A leucine on a helix, flanked by polar and charged residues, marks the binding site on the target, a CDT1 Geminin-binding domain-containing protein from the BOP clade. The binder is a 66-residue minibinder. All structures, and all judgments of whether binding rises, falls or holds, are computed rather than measured.

Target sequence: MLCEFFNCFESSTRLLRMKGSKATFPNICASIQHLAERRFTYSHLAQLKYIMPEAIVINKILLRDESTCCMKPDLQVNLLVDAVESVAKQKGETGYSALRRIFRQRACGFLQRPP

Starting design: QSLFELAAKFFKAVFKDMGKSDKEAEKYARGFLKGLGINKAKDLMKAYANKSPEMRELYKEIQRAQ

Predicted starting complex, target first:
């Protein structure tokens, strides 16, 4: 479950970050819910951040609400591929592939812990 | 071709440029479009239209289909 969420998160943030577009929680959440066919929540985002704290940056931002012309708070997220660069350069692996591999390894240990 | 199918081809090209396989790019393109909707996806298409000749041609077709 979390590995699938991370894969969708990685792809969505890459797509949304092009040319100054912002990877915001509402946009990523909508995409992940359709790709993973499950609700993606702020709690799930916190779990991804807990597992990969060095690669996931979360900032509070203000988003323009077109219906009211007011700014409303939400989250901007960023995926730092460089956070794993020193680990990623084995066997011609890309930085994004390394992030997915490391996340899977960490998540497997986290999810298999006894309560 | 429907506007959704043209947009799906556009984002499939984008995800393939990111290194996804043909099957994964198709899945992600369709899921992404379903999640955001065509209108929000159009804003992103403009940012990607110059990344390849394929994306540029698809973007032109999408603009004509509107």
């Amino acid at each position: 479950m979390l590995c699938e969420f991370f894969n969708c998160f990685e792809s969505s943030t890459r797509l949304l970050r092009m040319k100054g577009s912002k990877a915001t929680f509402p946009n990523i959440c909508a995409s992940i819910q359709h790709l993973a066919e499950r609700r993606f929540t702020y709690s799930h985002l916190a779990q991804l951040k807990y597992i990969m704290p060095e690669a996931i940056v979360i900032n509070k931002i203000l988003l323009r609400d077109e219906s009211t012309c007011c700014m409303k708070p939400d989250l901007q997220v960023n995926l730092l591929v460089d956070a794993v660069e020193s680990v990623a350069k084995q066997k011609g692996e890309t930085g994004y592939s390394a992030l997915r591999r490391i996340f899977r390894q960490r998540a497997c240990g986290f999810l298999q812990r006894p309560p | 071709q429907s506007l959704f199918e043209l947009a799906a081809k556009f984002f499939k090209a984008v995800f393939k440029d990111m290194g996804k396989s043909d099957k994964e790019a198709e899945k992600y393109a369709r899921g992404f479009l379903k999640g955001l909707g065509i209108n929000k996806a159009k804003d992103l298409m403009k940012a990607y239209a110059n990344k390849s000749p394929e994306m540029r041609e698809l973007y032109k077709e999408i603009q004509r289909a509107q």

That leucine, target Leu15, initially meets binder Phe11, Met18, Phe32 and Tyr48. Each candidate is built on and compared with the reference, the best design so far.

## Candidate 1: K20Y, F32H

K20Y with F32H is predicted to make a superior binder, which becomes the reference. In the loop, Tyr20 trades lysine's hydrogen bond to target Ser11 for bonds to target Glu10 and the Asn7 backbone. On helix 2, His32 takes over the Ser11 bond and, like phenylalanine, touches target Leu15. Neither substitution can be credited alone.

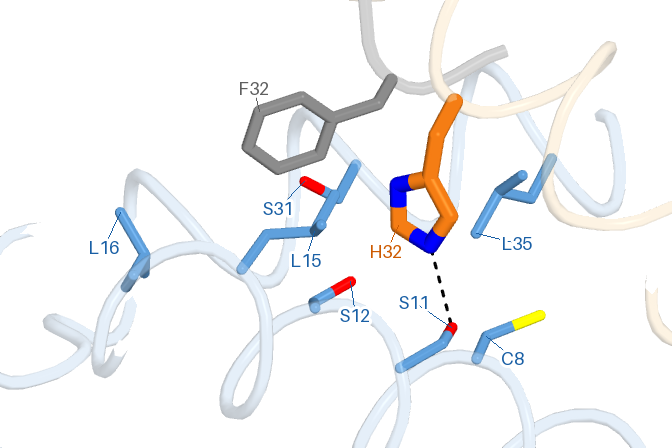
F32H near target Ser11, Leu15 and Leu35, with the old side chain gray, the new one orange and target residues blue. Dashes in these pictures mark polar contacts in a single prediction; the text goes by what most predictions agree on, which may be fewer bonds.

## Candidate 2: M18K, Y28R

Set against the reference, the M18K and Y28R variant shows far inferior predicted binding and cannot be placed reliably. Binder Met18, on helix 1, lay against target Glu10, Arg14 and Tyr96, and Tyr28, on helix 2, against target Asn7. Positive charge near Arg14 may be unwelcome.

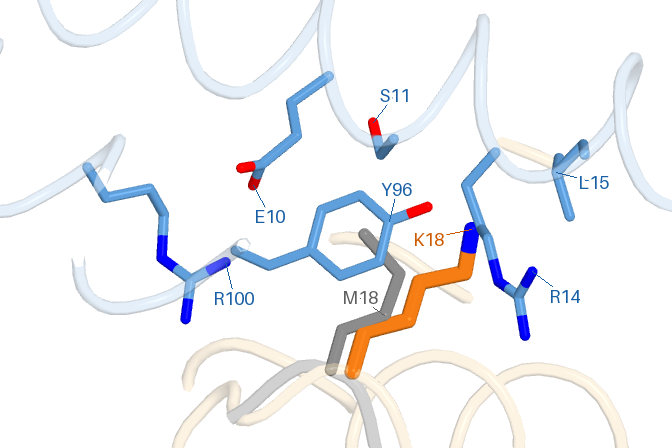
M18K, overlaid on the earlier pose, near target Glu10, Arg14 and Tyr96.

## Candidate 3: G31Q

Owing to G31Q, the modelled complex weakens. Gly31 on helix 2 only grazes target His34 and Leu35, and the variant has no dependable pose, suggesting too little room for glutamine.

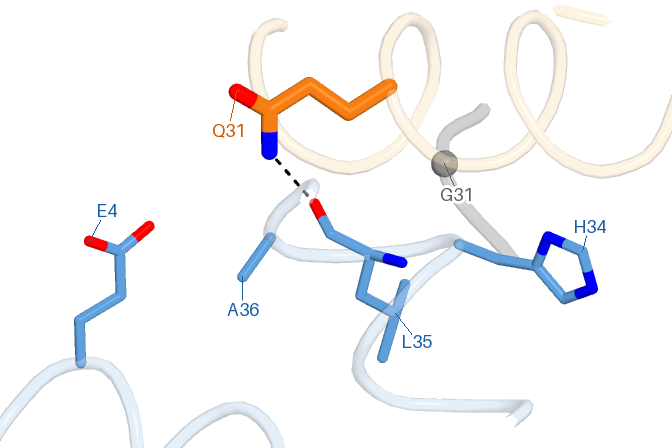
G31Q near target His34 and Leu35.

## Candidate 4: K27R, H32F, G35A

Placed in the reference, K27R, H32F and G35A shift predicted binding very unfavorably. On helix 2, Lys27 paired with target Glu4, His32 bonded to target Ser11, and Gly35 skimmed target His34. The new arrangement is uncertain, so contacts cannot assign the blame.

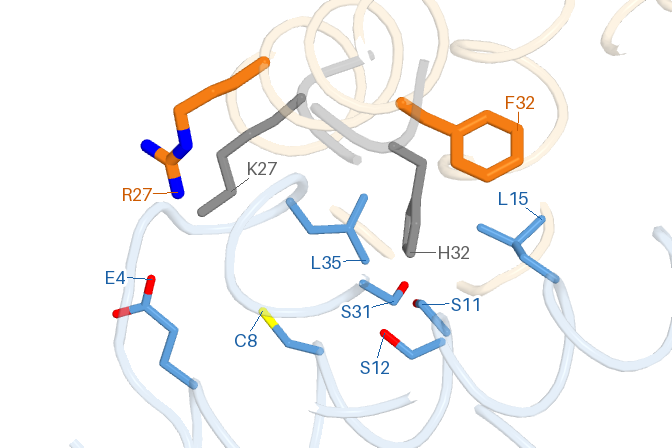
H32F and K27R near target Glu4, Ser11 and Leu35.

## Candidate 5: K27R

K27R alone is expected to make the binder superior, and it is carried forward. Arg27 keeps the salt bridge to target Glu4 and adds a hydrogen bond to the target Leu35 backbone. Its broad guanidinium group probably serves both partners more easily than lysine's amine.

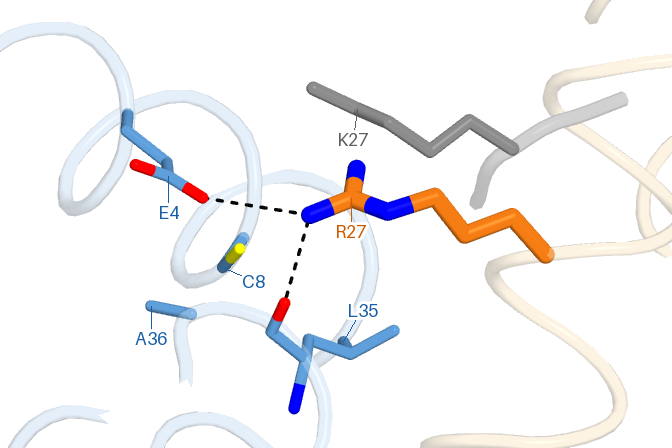
K27R near target Glu4, Leu35 and Ala36.

## Candidate 6: G35R, L44R

The G35R and L44R variant is computed to bind far more weakly than the reference, with no trustworthy pose. Gly35 brushed target Ala30, Ser31 and His34, while Leu44, on helix 3, covered target Leu15 and Leu16. Arginine plausibly crowds the first spot and buries charge in the second.

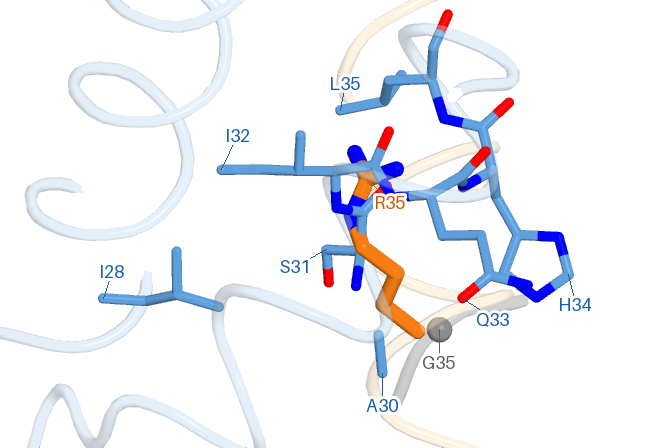
G35R, overlaid on the earlier pose, near target Ala30, Ser31 and His34.

## Candidate 7: V14K, F15L, H32F

With V14K, F15L and H32F, the predicted complex weakens sharply. All three new side chains touch target Leu15, but binder position 15, on helix 1, no longer reaches target Ser11. Phe32 also lacks histidine's hydrogen bonds to target Ser11 and Ser31. Either loss may contribute.

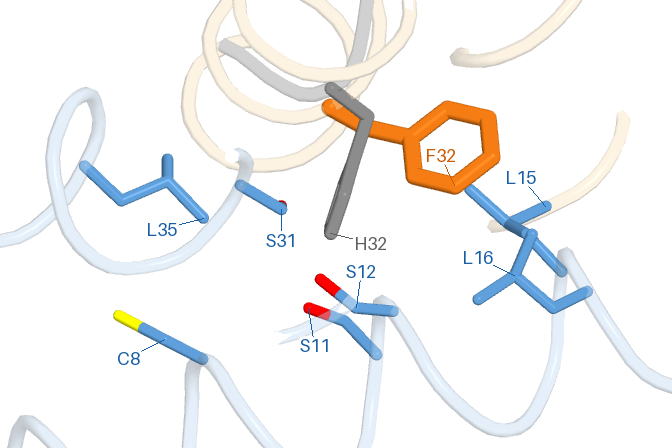
H32F near target Ser11, Leu15 and Ser31.

## Candidate 8: Y20R

Y20R shifts predicted binding favorably and enters the reference. Tyrosine most recently lay against target Ser11, Arg14 and Arg100. Arginine forms a salt bridge with target Glu10 and hydrogen bonds to target Ser11 and the Asn7 backbone, apparently outweighing the like charge of nearby Arg100. The binder repositions, and His32 gives up its Ser11 bond.

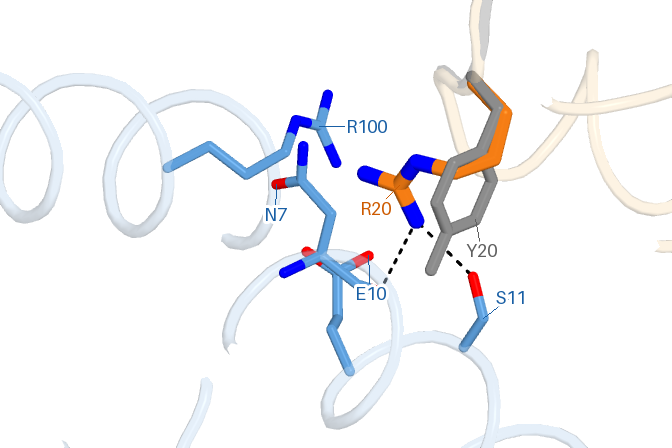
Y20R, with the old binder overlaid on the new pose, near target Asn7, Glu10, Ser11 and Arg100.

## Candidate 9: F15Q, G19V

F15Q with G19V is predicted to make the binder far inferior, and its placement becomes unclear. Phe15 rested on target Ser11, Leu15 and Leu35, a largely nonpolar patch that probably suits glutamine poorly. Valine may also strain the loop, where Gly19 passed close to target Arg100.

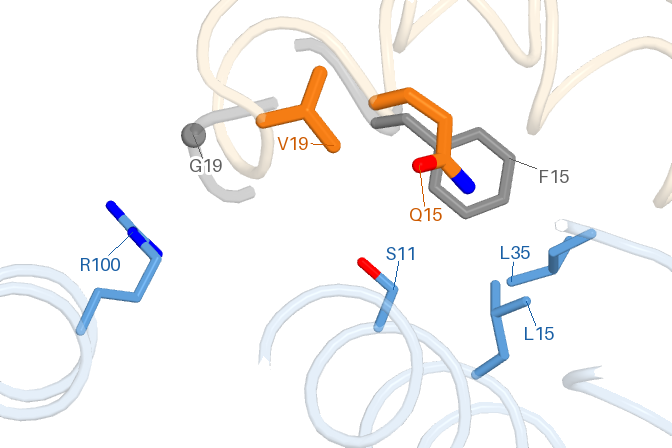
F15Q and G19V, overlaid on the earlier pose, near target Leu15, Leu35 and Arg100.

## Candidate 10: G35A, L44I

Compared with the reference, the G35A and L44I variant has far inferior computed binding. Ala35 presses on target Ser31 and His34, where glycine made little contact, and Ile44 exchanges target Met18 for Leu15. Binder Phe15 loses target Leu35, suggesting that the disturbance spreads.

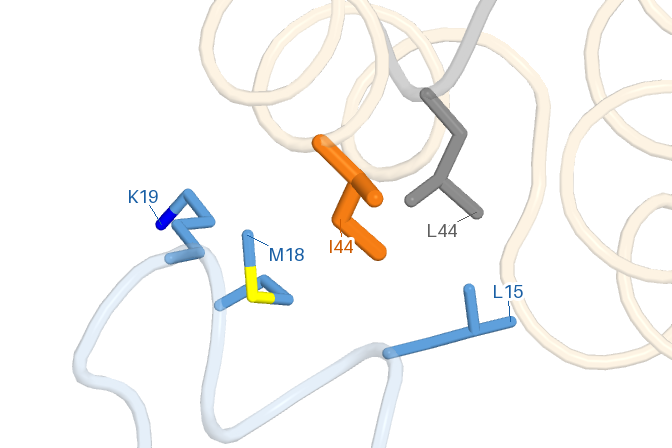
L44I near target Leu15, Met18 and Lys19.

## Candidate 11: G35A

Owing to G35A alone, the modelled complex weakens. The added methyl meets target His34, but binder Leu36 loses that residue, His32 loses target Leu35, and Tyr48 loses target Leu15. Glycine seems to let helix 2 sit closer.

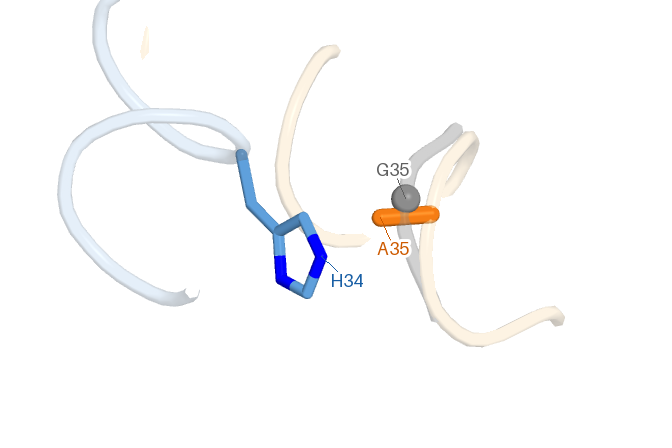
G35A beside target His34.

## Candidate 12: M18L, R20Q, Y28A

Introduced together, M18L, R20Q and Y28A shift predicted binding steeply downward, leaving no reliable pose. Binder Met18 packed against target Ser11, Arg14 and Leu15, Arg20 paired with target Glu10, and Tyr28 covered target Cys8, Ser11 and Leu35. Shape, charge and bulk change at once, so their effects are inseparable.

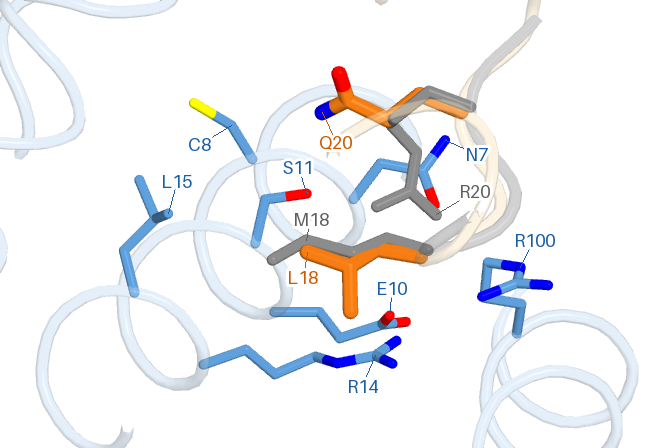
M18L and R20Q, overlaid on the earlier pose, near target Glu10, Ser11 and Arg14.

## Candidate 13: K40V, K42L, L44I

K40V, K42L and L44I are expected to leave the binder on par with the reference, and are not kept. Neither helix 3 lysine had a steady target contact, nor does Leu42. In a shifted pose, Val40 reaches target Lys19 and Ile44 adds target Leu15, perhaps offsetting contacts lost by helix 1.

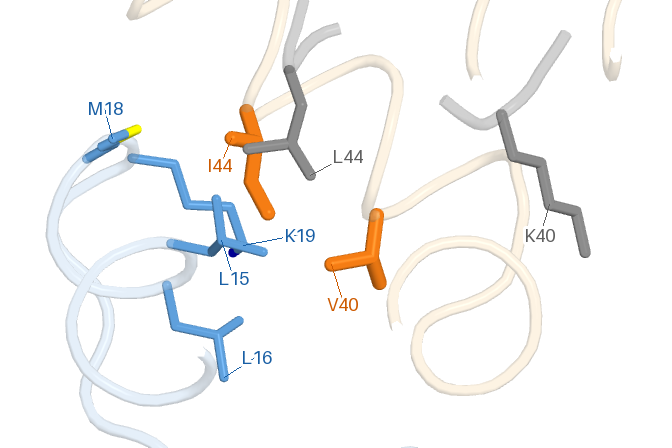
L44I and K40V near target Leu15, Met18 and Lys19.

## Candidate 14: G35A, A49V

Set against the reference, the G35A and A49V variant shows inferior predicted binding. Ala35 again meets target His34 while binder Leu36 loses it. Position 49, on helix 3, has no lasting target contact before or after, so Ala35 is the likelier cause.

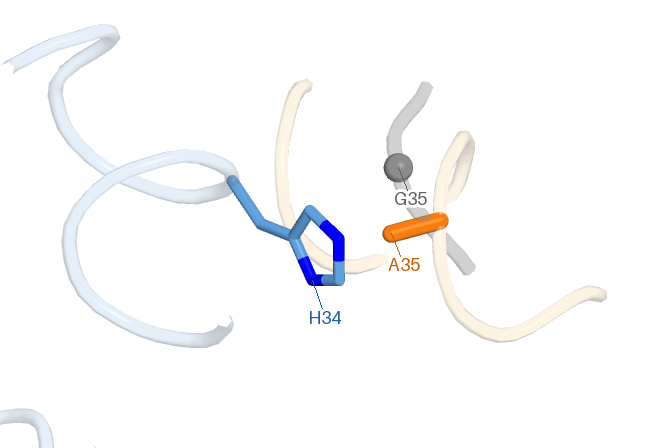
G35A next to target His34.

## Candidate 15: H32F, K40V

With H32F and K40V, the computed complex weakens greatly and its geometry is uncertain. His32 leaned on target Leu35, whereas Lys40 had no stable target partner, which points tentatively to position 32.

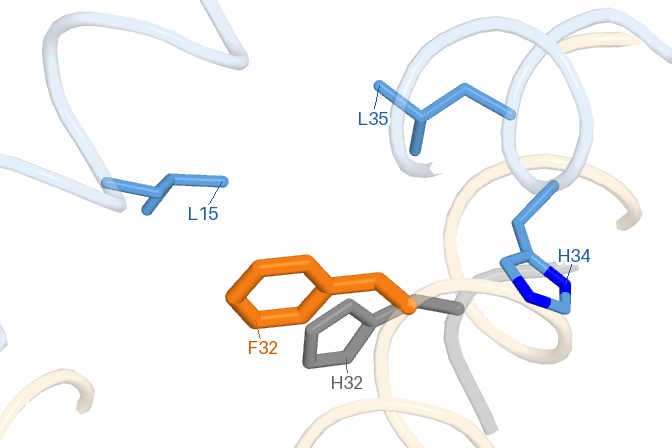
H32F near target Leu15, His34 and Leu35.

## Candidate 16: H32F

Placed alone in the reference, H32F shifts predicted binding very unfavorably, with no credible pose. Histidine's smaller, polar ring may fit better here. Its only contact in this reference is with target Leu35, however, which does not explain so large a loss.

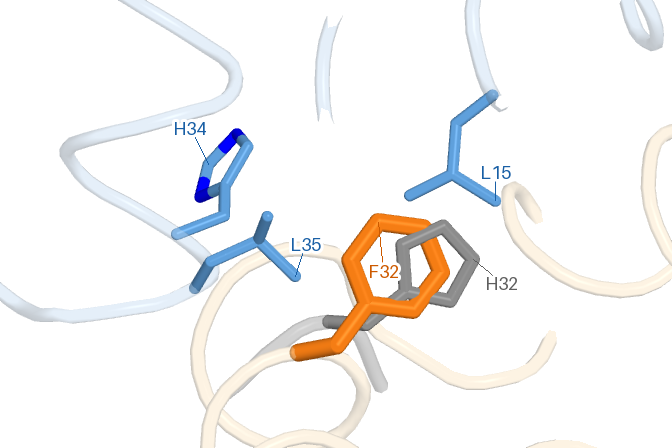
H32F beside target Leu15, His34 and Leu35.

## Candidate 17: D17E, R20K, L36Y

D17E, R20K and L36Y are predicted to make a superior binder, and all are carried forward. Lys20 retains arginine's contacts and adds a hydrogen bond to target Asn7. Tyr36, on helix 2, replaces leucine against target His34, possibly benefiting from contact between rings. Position 17, on helix 1, still has no steady target contact. The source of the gain is not isolated.

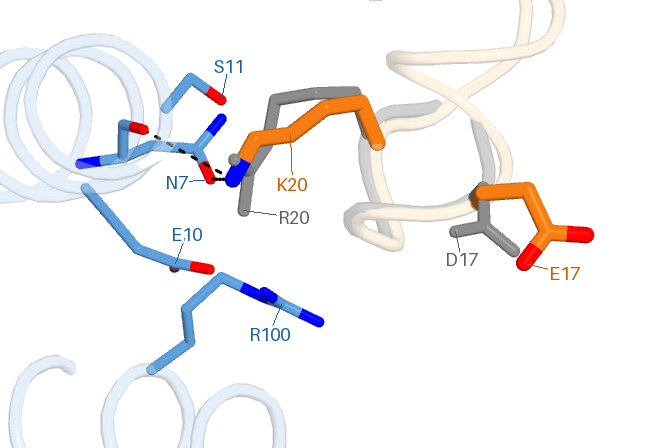
R20K and D17E with target Asn7, Glu10, Ser11 and Arg100.

## Candidate 18: F15E

The F15E variant is computed to bind far more weakly than the reference. Glutamate gains a hydrogen bond to target Ser11 and a salt bridge to target Arg14, but abandons the ring's packing against target Leu15 and Leu35. The polar gains apparently cannot replace that nonpolar cover.

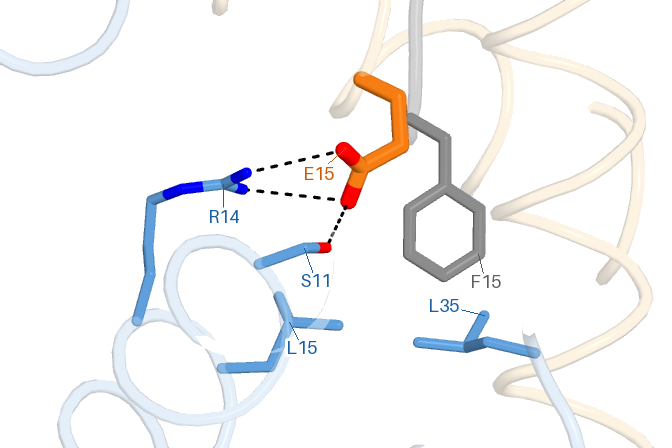
F15E near target Ser11, Arg14, Leu15 and Leu35.

## Candidate 19: M18L

Owing to M18L, the modelled complex weakens sharply. Leucine keeps target Arg14 and Leu15 but loses target Ser11 and the backbone hydrogen bond to target Arg100. Binder Tyr28 also loses Ser11. Methionine's flexible, unbranched chain probably fits where a branched one cannot.

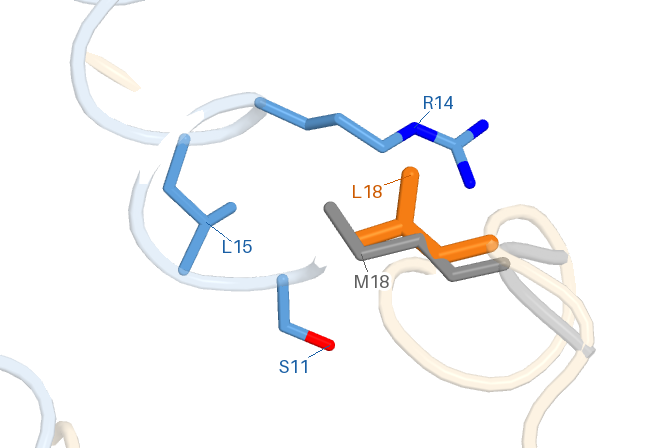
M18L near target Ser11, Arg14 and Leu15.

## The resulting design

Candidate 17 is the best overall, with a confidently modelled interface and far better predicted binding than the start. It carries D17E, K27R, F32H and L36Y, with position 20 back at lysine.

Final design: QSLFELAAKFFKAVFKEMGKSDKEAERYARGHLKGYGINKAKDLMKAYANKSPEMRELYKEIQRAQ

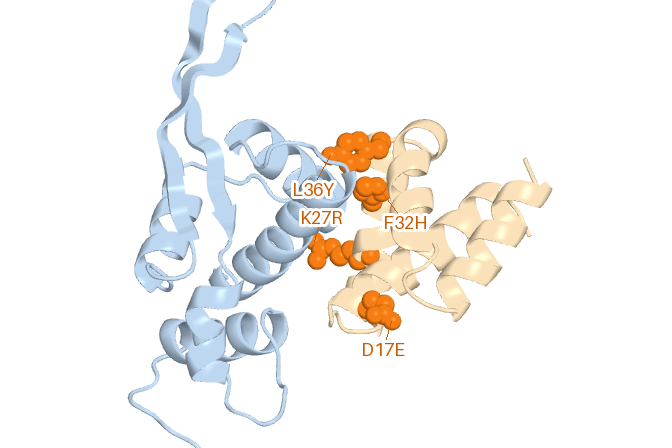
The final complex, with the target pale blue, the binder pale orange and side chains that differ from the start as orange spheres.

## What the target wants

The predictions favor a nonpolar center, with binder Phe15 over target Leu15 and Leu35, and binder Met18 along target Ser11, Arg14 and Leu15. Binder Tyr28 adjoins this center, Tyr36 meets target His34, and Leu44 and Tyr48 cover target Leu15 and Met18, though none of these is tested alone. Around them, the models prefer lysine or arginine at binder position 20 for target Asn7, Glu10 and Ser11, arginine at 27 for target Glu4, and histidine at 32.

They disfavor glutamate at binder position 15, leucine at 18, phenylalanine at 32, and added bulk at Gly31 or Gly35. Where helix 2 passes target His34, even an extra methyl at position 35 lowers predicted binding.